Scientist: A lone tryptophan sits amid the aromatic rings and arginines of this site on a Vibrio GTP-binding protein.

The target sequence is MIKDDRPFHPMRLWEACHQHLTKGVFRSKGFFWFPTRDDVSLLWSQANGNVGLEVTGFWRASVIEDESQNFTIEHKQRLQDKIDSVESRFGDRRCRLTVIGQENEVDNFIDALQACFLNEQELKQWRNGASFEDPWPNKATKLKQHLCY

The starting nanobody is QVQLVESGGGVVQPGRSLRLSCAASGSISDIDIMGWYRQAPGKQRELVASINIVTGSTNYADSVKGRFTISRDNSKNTMYLQMNSLKPEDTAVYYCYAFDLGDSDSDDEPPYLYWGQGTQVTVSS

The two are predicted to dock like this:
């Protein structure tokens, strides 16, 4: 289980999936975010060599800043309370990933994924307005349906 | 659990109008934002319109401003999209969506966006 508040570097993650997603990594699933798409939570869904991305929803930290919504003071307080309940440097933004497969290959892929998180220098650059190349297709992104049964 | 059901799609000629409906059911008391996405074959889903359920504020994609109007029924369970002056470029599957900004998800679950199965709108001569 990977738990981190940092976003993945989009290009580094792209390369890691092409280089380190081996046959012994059967499945991985969870959610994460990119600094290039910091308004949305992305669903990670991988089986064998295929990785799918979907938008699951909006981060509350992004929505609360949208002045066009004209939130009431009470509604903003509800949103802020939810954001504050999440232990993260980035509002409610966070990553959670589970990888299933053969032990050595799983460990190698987890290490590769953890290396994809923005490091402290990259985080400083991002906060100062730096852009990152994002090769992931927007076309493959879809919204999750019927989340509970 | 929130269930959304779209209706009102169909085949129409350019320049005509359609009204889409989205009926919401289930655990809907905490829904904060509703809206519409559309997806044409081979294209990414595009946000069309949204409405803040609490404030009534609306947002529209530039491609539909002035032609489409989002609204909701005072019953609180149904949202509408009035689509006027339809163009062939509006051909797509239209999905309604709903988002709960304040729901109590666990730390291990993402914020969720609910949506329906879609309704087809085809604009052709």

Numbering both sequentially, how do they meet?

Colleague: Mostly through the binder's CDR3 loop, whose aspartates pair with basic target residues while Pro111 lies against that tryptophan, Trp59. All structures and effects here are a model's predictions, plausible but unverified by measurement.

Scientist: What does Asp30Ser do in the binder's CDR1?

Colleague: Predicted affinity holds steady. Neither side chain makes lasting contact with the target, so the lost charge seems unimportant. The starting sequence remains the working design.

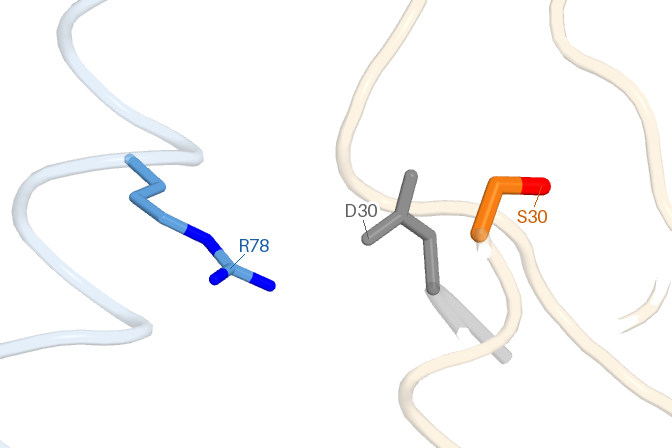
Asp30Ser near target Arg78, with the old side chain gray, the new one orange and target residues blue. Each close-up shows one of several predicted models, with close polar atoms joined by dashes; the text counts only contacts that most of the models share.

Scientist: And Asn59Ser+Asp105Leu+Pro111Tyr, across CDR2 and CDR3?

Colleague: Predicted affinity falls sharply, and the model cannot place the binder reliably. Asn59 only grazes the target, but leucine cannot replace Asp105's salt bridges to target Arg60 and Lys82. Tyrosine may also crowd Pro111's spot against target Ser41, Phe58 and Trp59. The effects are inseparable, and none of these mutations is kept.

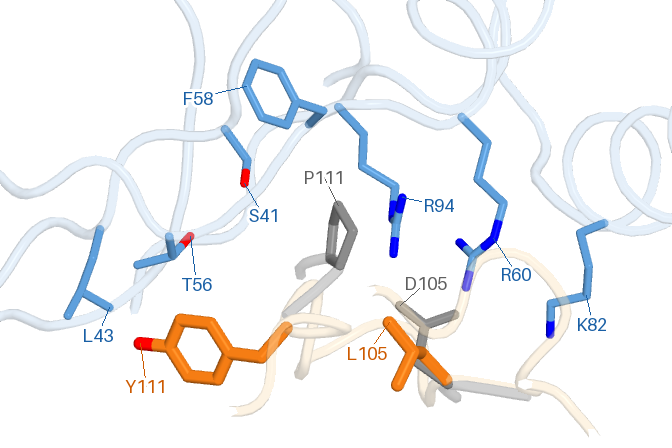
Pro111Tyr and Asp105Leu, with target residues including Ser41, Phe58, Arg60 and Lys82.

Scientist: What about Pro110Phe in CDR3?

Colleague: It comes out far ahead in the prediction and becomes the working design. Proline touches target Phe31 and Thr56, while phenylalanine also reaches Ser41, Gly57 and Trp59, probably filling this partly aromatic patch better. The binder shifts, bringing its Ile33 against target His75, although its Asp108 loses two salt bridges.

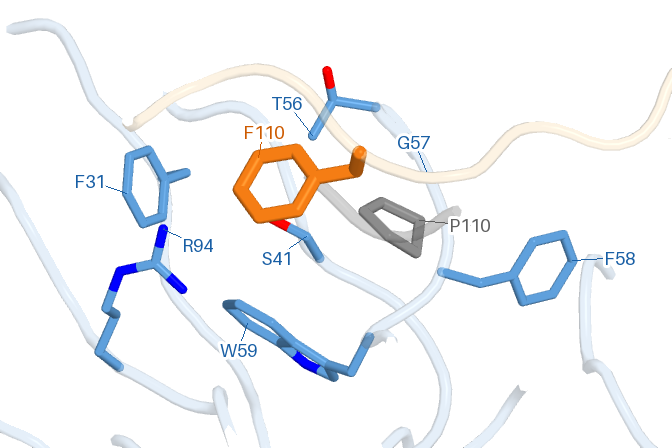
Pro110Phe, the old binder overlaid on the new pose, with target residues including Phe31, Thr56 and Trp59.

Scientist: How does Asp32Gln fare in CDR1?

Colleague: That design is much less likely to bind, by the model, and is dropped. Asp32 forms a salt bridge with target Arg78, which neutral glutamine cannot do, and no dependable pose emerges without it. This charge pair looks like an anchor.

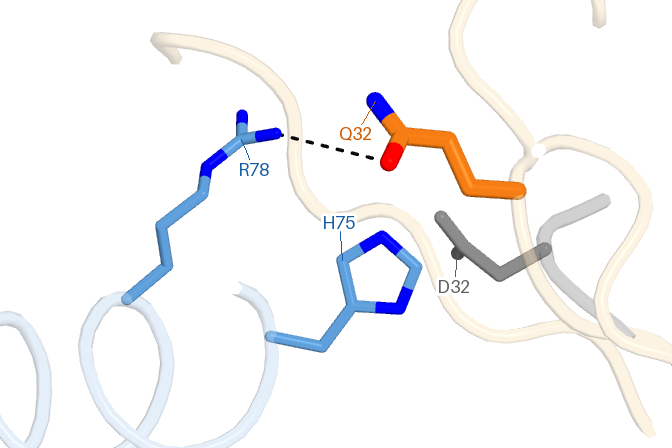
Asp32Gln with target His75 and Arg78.

Scientist: And Leu113Tyr, late in CDR3?

Colleague: Predicted affinity decreases, so leucine stays. It rests on target Phe58 and His146. Tyrosine keeps Phe58, reaches Gln69 and Leu143, and hydrogen-bonds to Asp66, but the binder's Phe99 and Pro111 each lose a contact. The ring may gain its reach at its neighbours' expense.

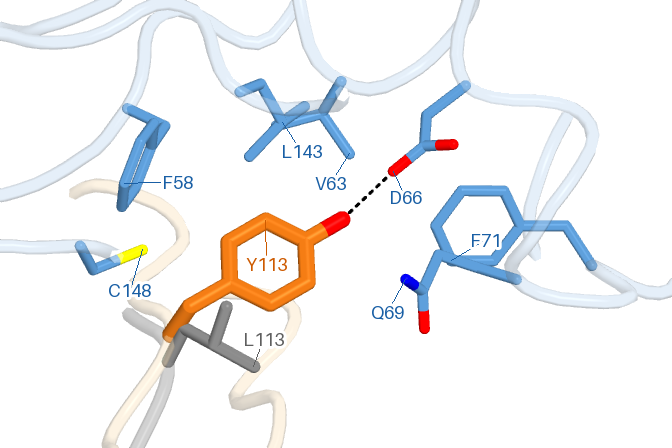
Leu113Tyr with target residues including Phe58, Asp66, Gln69 and Leu143.

Scientist: What happens with Ser104Gly+Leu113Ser, both in CDR3?

Colleague: The pair comes out far behind in the prediction, with no trustworthy pose, and is discarded. Ser104 bonds to target Lys82 through its backbone, which glycine could loosen, and serine at 113 may be too short to cover target Phe58. Either could be responsible.

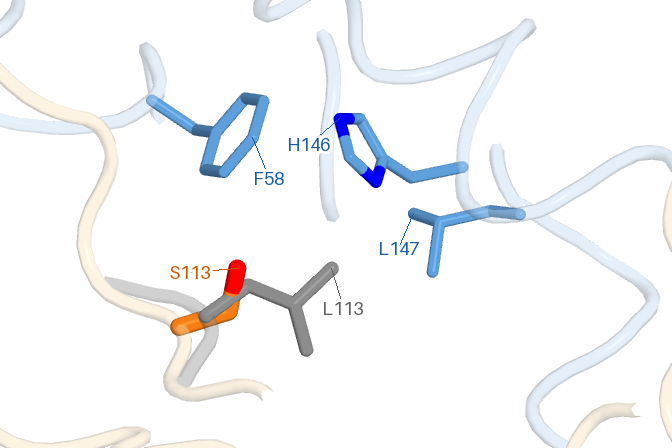
Leu113Ser, overlaid on the earlier pose, with target Phe58, His146 and Leu147.

Scientist: What about Asn52Ser+Val54Asp in CDR2?

Colleague: Predicted affinity rises, and both join the working design. The contacts don't readily explain it: serine gives up Asn52's hydrogen bond to target His75, and neither residue at 54 makes steady contact. Elsewhere, CDR3 gains backbone bonds to target Arg60 and Lys82 but loses a salt bridge to Arg96. Extra negative charge might suit this basic site.

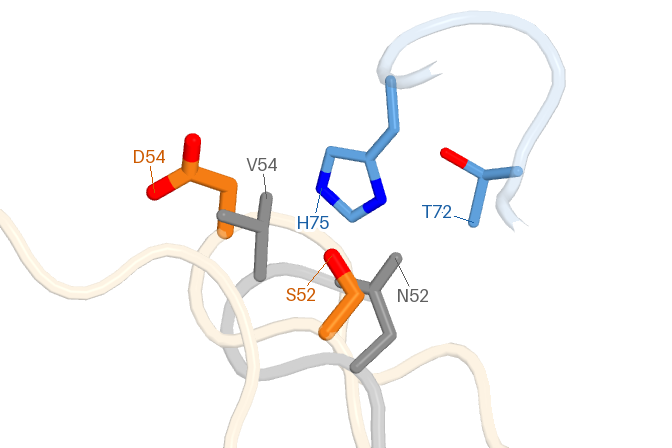
Asn52Ser and Val54Asp with target Thr72 and His75.

Scientist: And Leu101Val+Gly102His, back in CDR3?

Colleague: Predicted affinity drops steeply, the placement becomes uncertain, and neither is kept. Leu101 nestles against target Phe71, His75 and Leu79, while Gly102's backbone bonds to target Arg78. Valine may not reach far enough, or histidine may crowd the loop.

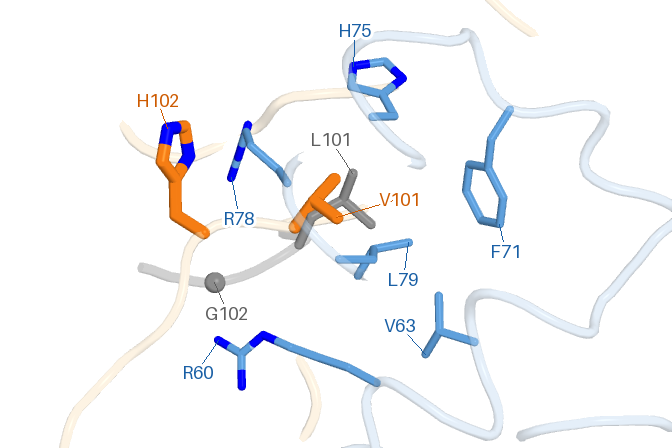
Leu101Val and Gly102His, overlaid on the earlier pose, with target residues including Phe71, His75, Arg78 and Leu79.

Scientist: How about Gly102Ala+Asp107Pro+Tyr112Lys, in the same loop?

Colleague: The prediction is about level, so the working design stands. Position 102 switches its backbone bond from target Arg78 to Arg60. Proline loses Asp107's salt bridge to target Arg94, but keeps the backbone bond and adds contacts with Arg60 and Val86. Lysine only brushes target Thr56 and Gly57, where Tyr112 packs. Gains and losses may cancel.

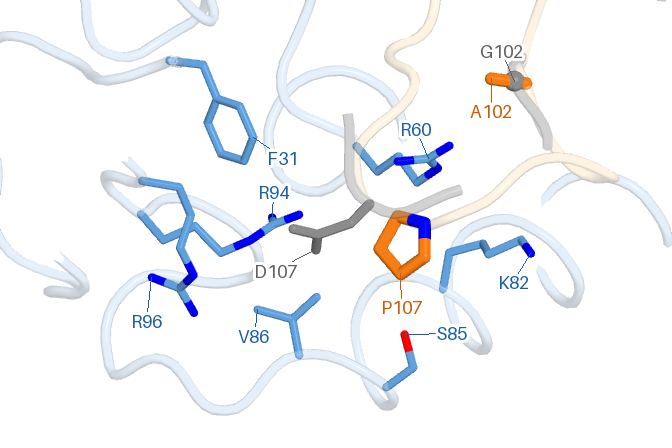
Asp107Pro and Gly102Ala with target residues including Arg60, Val86 and Arg94.

Scientist: What does Leu113Pro do?

Colleague: It comes out behind in the prediction and is set aside. Proline still touches target Phe58 and adds Leu143, but the binder shifts. Despite new bonds elsewhere, its Tyr97 and Gly102 lose theirs to target Gln69 and Arg78. Proline's constrained backbone may reposition the loop.

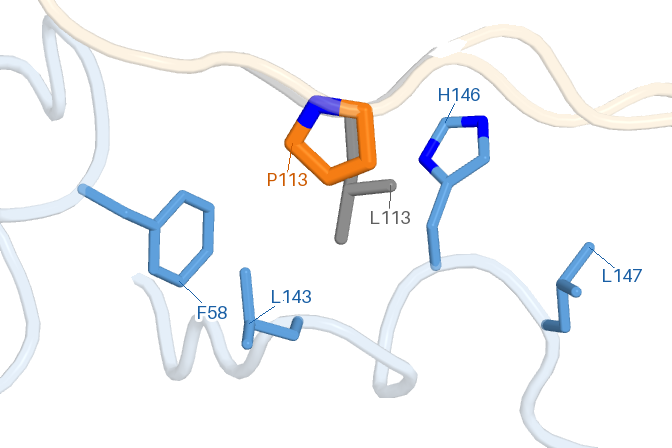
Leu113Pro with target Phe58, Leu143, His146 and Leu147.

Scientist: And Ser52Thr+Asp107Ser+Tyr112Asp, across CDR2 and CDR3?

Colleague: Binding is far less likely, by the model, so none carries forward. Position 52 hardly touches the target either way. Ser107 loses the salt bridge to target Arg94, and Asp112 trades packing on target Thr56 and Gly57 for a salt bridge to Arg60. The pose shifts and several CDR3 backbone bonds disappear, with no single mutation clearly responsible.

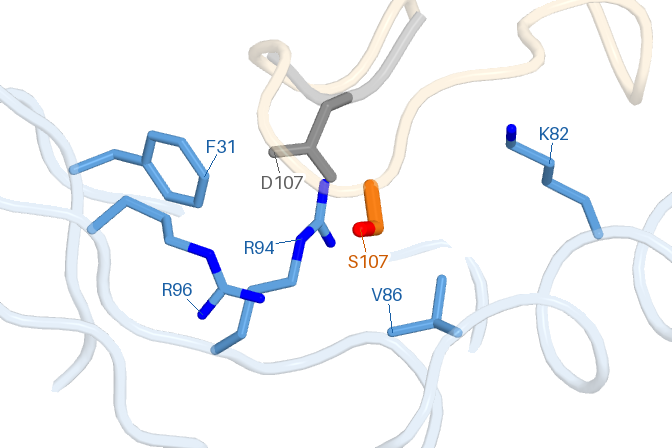
Asp107Ser with target residues including Arg94 and Arg96.

Scientist: What about Asp108Ser in CDR3?

Colleague: Predicted affinity falls, so aspartate stays. Both residues lie against target Phe31, leaving no local explanation. Bonds rearrange elsewhere in the loop, and losing negative charge near the target's arginines may contribute.

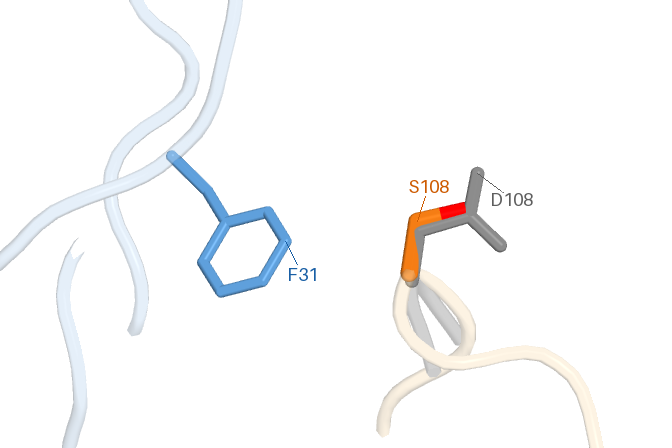
Asp108Ser with target Phe31.

Scientist: How does Phe99Met+Pro111Val+Leu113Lys fare, all in CDR3?

Colleague: Predicted affinity increases, making this the working design. Methionine keeps target Phe71 but gives up Val63 and Gln69. Valine preserves proline's backbone bond to target Phe58 and its packing on Phe58, Arg60 and Val63. Lysine, like leucine, lies on Phe58. The benefit may be indirect, since binder Asp107 and Glu109 gain salt bridges to target Arg96 and Arg60, though two backbone bonds go. No one mutation can be credited.

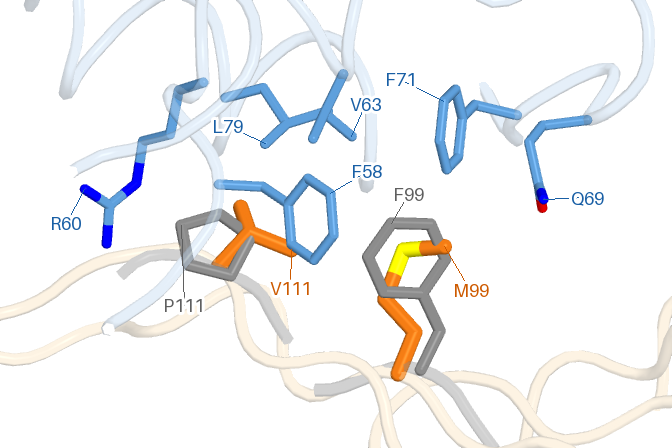
Pro111Val and Phe99Met with target residues including Phe58, Arg60, Val63 and Phe71.

Scientist: And Ser106Gln, midway along CDR3?

Colleague: Predicted affinity is essentially unchanged, and serine stays. It has no stable target contact, and glutamine merely grazes target Lys82, so this side chain probably contributes little.

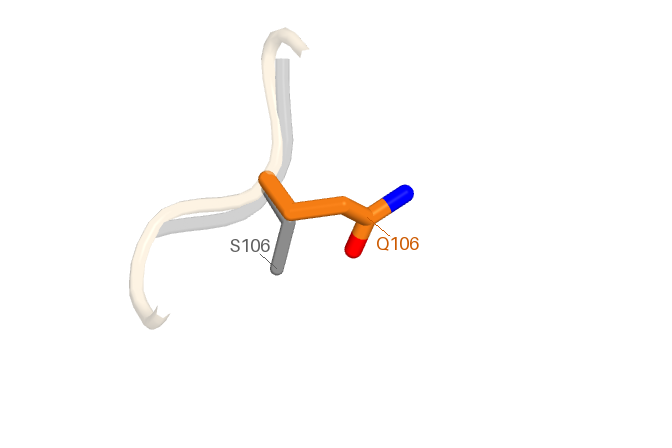
Ser106Gln, with no target residue close enough to be drawn.

Scientist: What does the reversion Phe110Pro do?

Colleague: Predicted affinity decreases, so phenylalanine stays. Proline keeps target Thr56 and Gly57 but loses Phe31, Ser41 and Trp59, and binder Asp107 loses its salt bridges to target Arg94 and Arg96. The aromatic ring's advantage thus appears in two backgrounds.

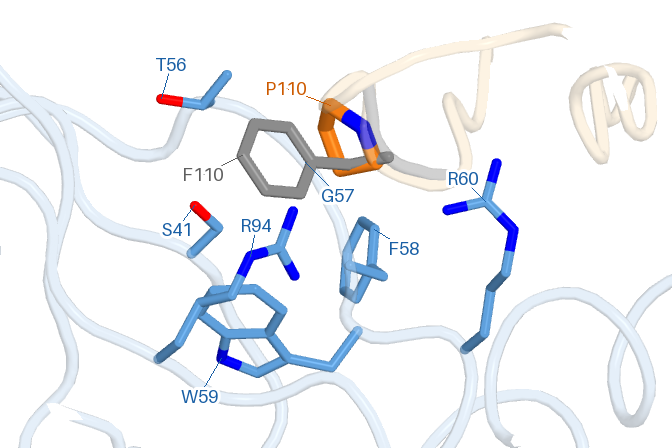
Phe110Pro with target residues including Ser41, Thr56, Gly57 and Trp59.

Scientist: Which design is best overall?

Colleague: The one carrying Asn52Ser+Val54Asp+Phe99Met+Pro110Phe+Pro111Val+Leu113Lys. It comes out far ahead of the start in the prediction, with a confidently modelled interface.

Its sequence is QVQLVESGGGVVQPGRSLRLSCAASGSISDIDIMGWYRQAPGKQRELVASISIDTGSTNYADSVKGRFTISRDNSKNTMYLQMNSLKPEDTAVYYCYAMDLGDSDSDDEFVYKYWGQGTQVTVSS

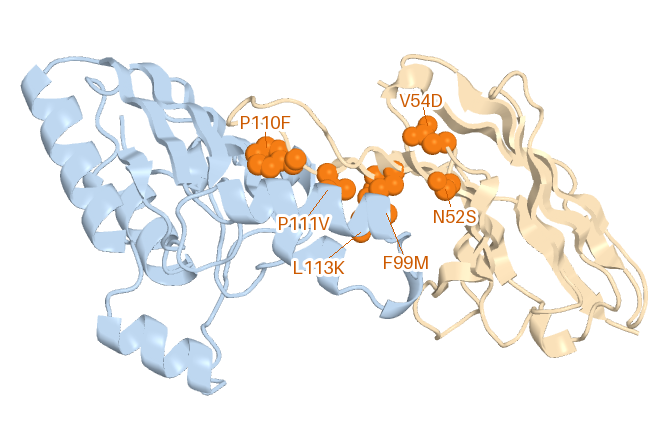
The final complex, target pale blue and binder pale orange, with side chains that differ from the start as orange spheres.

Scientist: So what does this target want from a binder?

Colleague: The predictions most clearly favor phenylalanine at binder position 110, against target Phe31 and Trp59, and aspartate at 32, paired with target Arg78. They also favor keeping Asp108. Binder Asp105, Asp107 and Glu109 complement target Lys82, Arg94, Arg96 and Arg60, though proline at 107 is tolerated in one combination.

With less certainty, they favor leucine at 101 against target His75 and Leu79, a small residue at 102, and a compact nonpolar one at 111. At 113, leucine or lysine can lie along target Phe58. They argue against tyrosine or proline there, against neutralizing 32 or 108, and against assuming that extra contacts make a better design.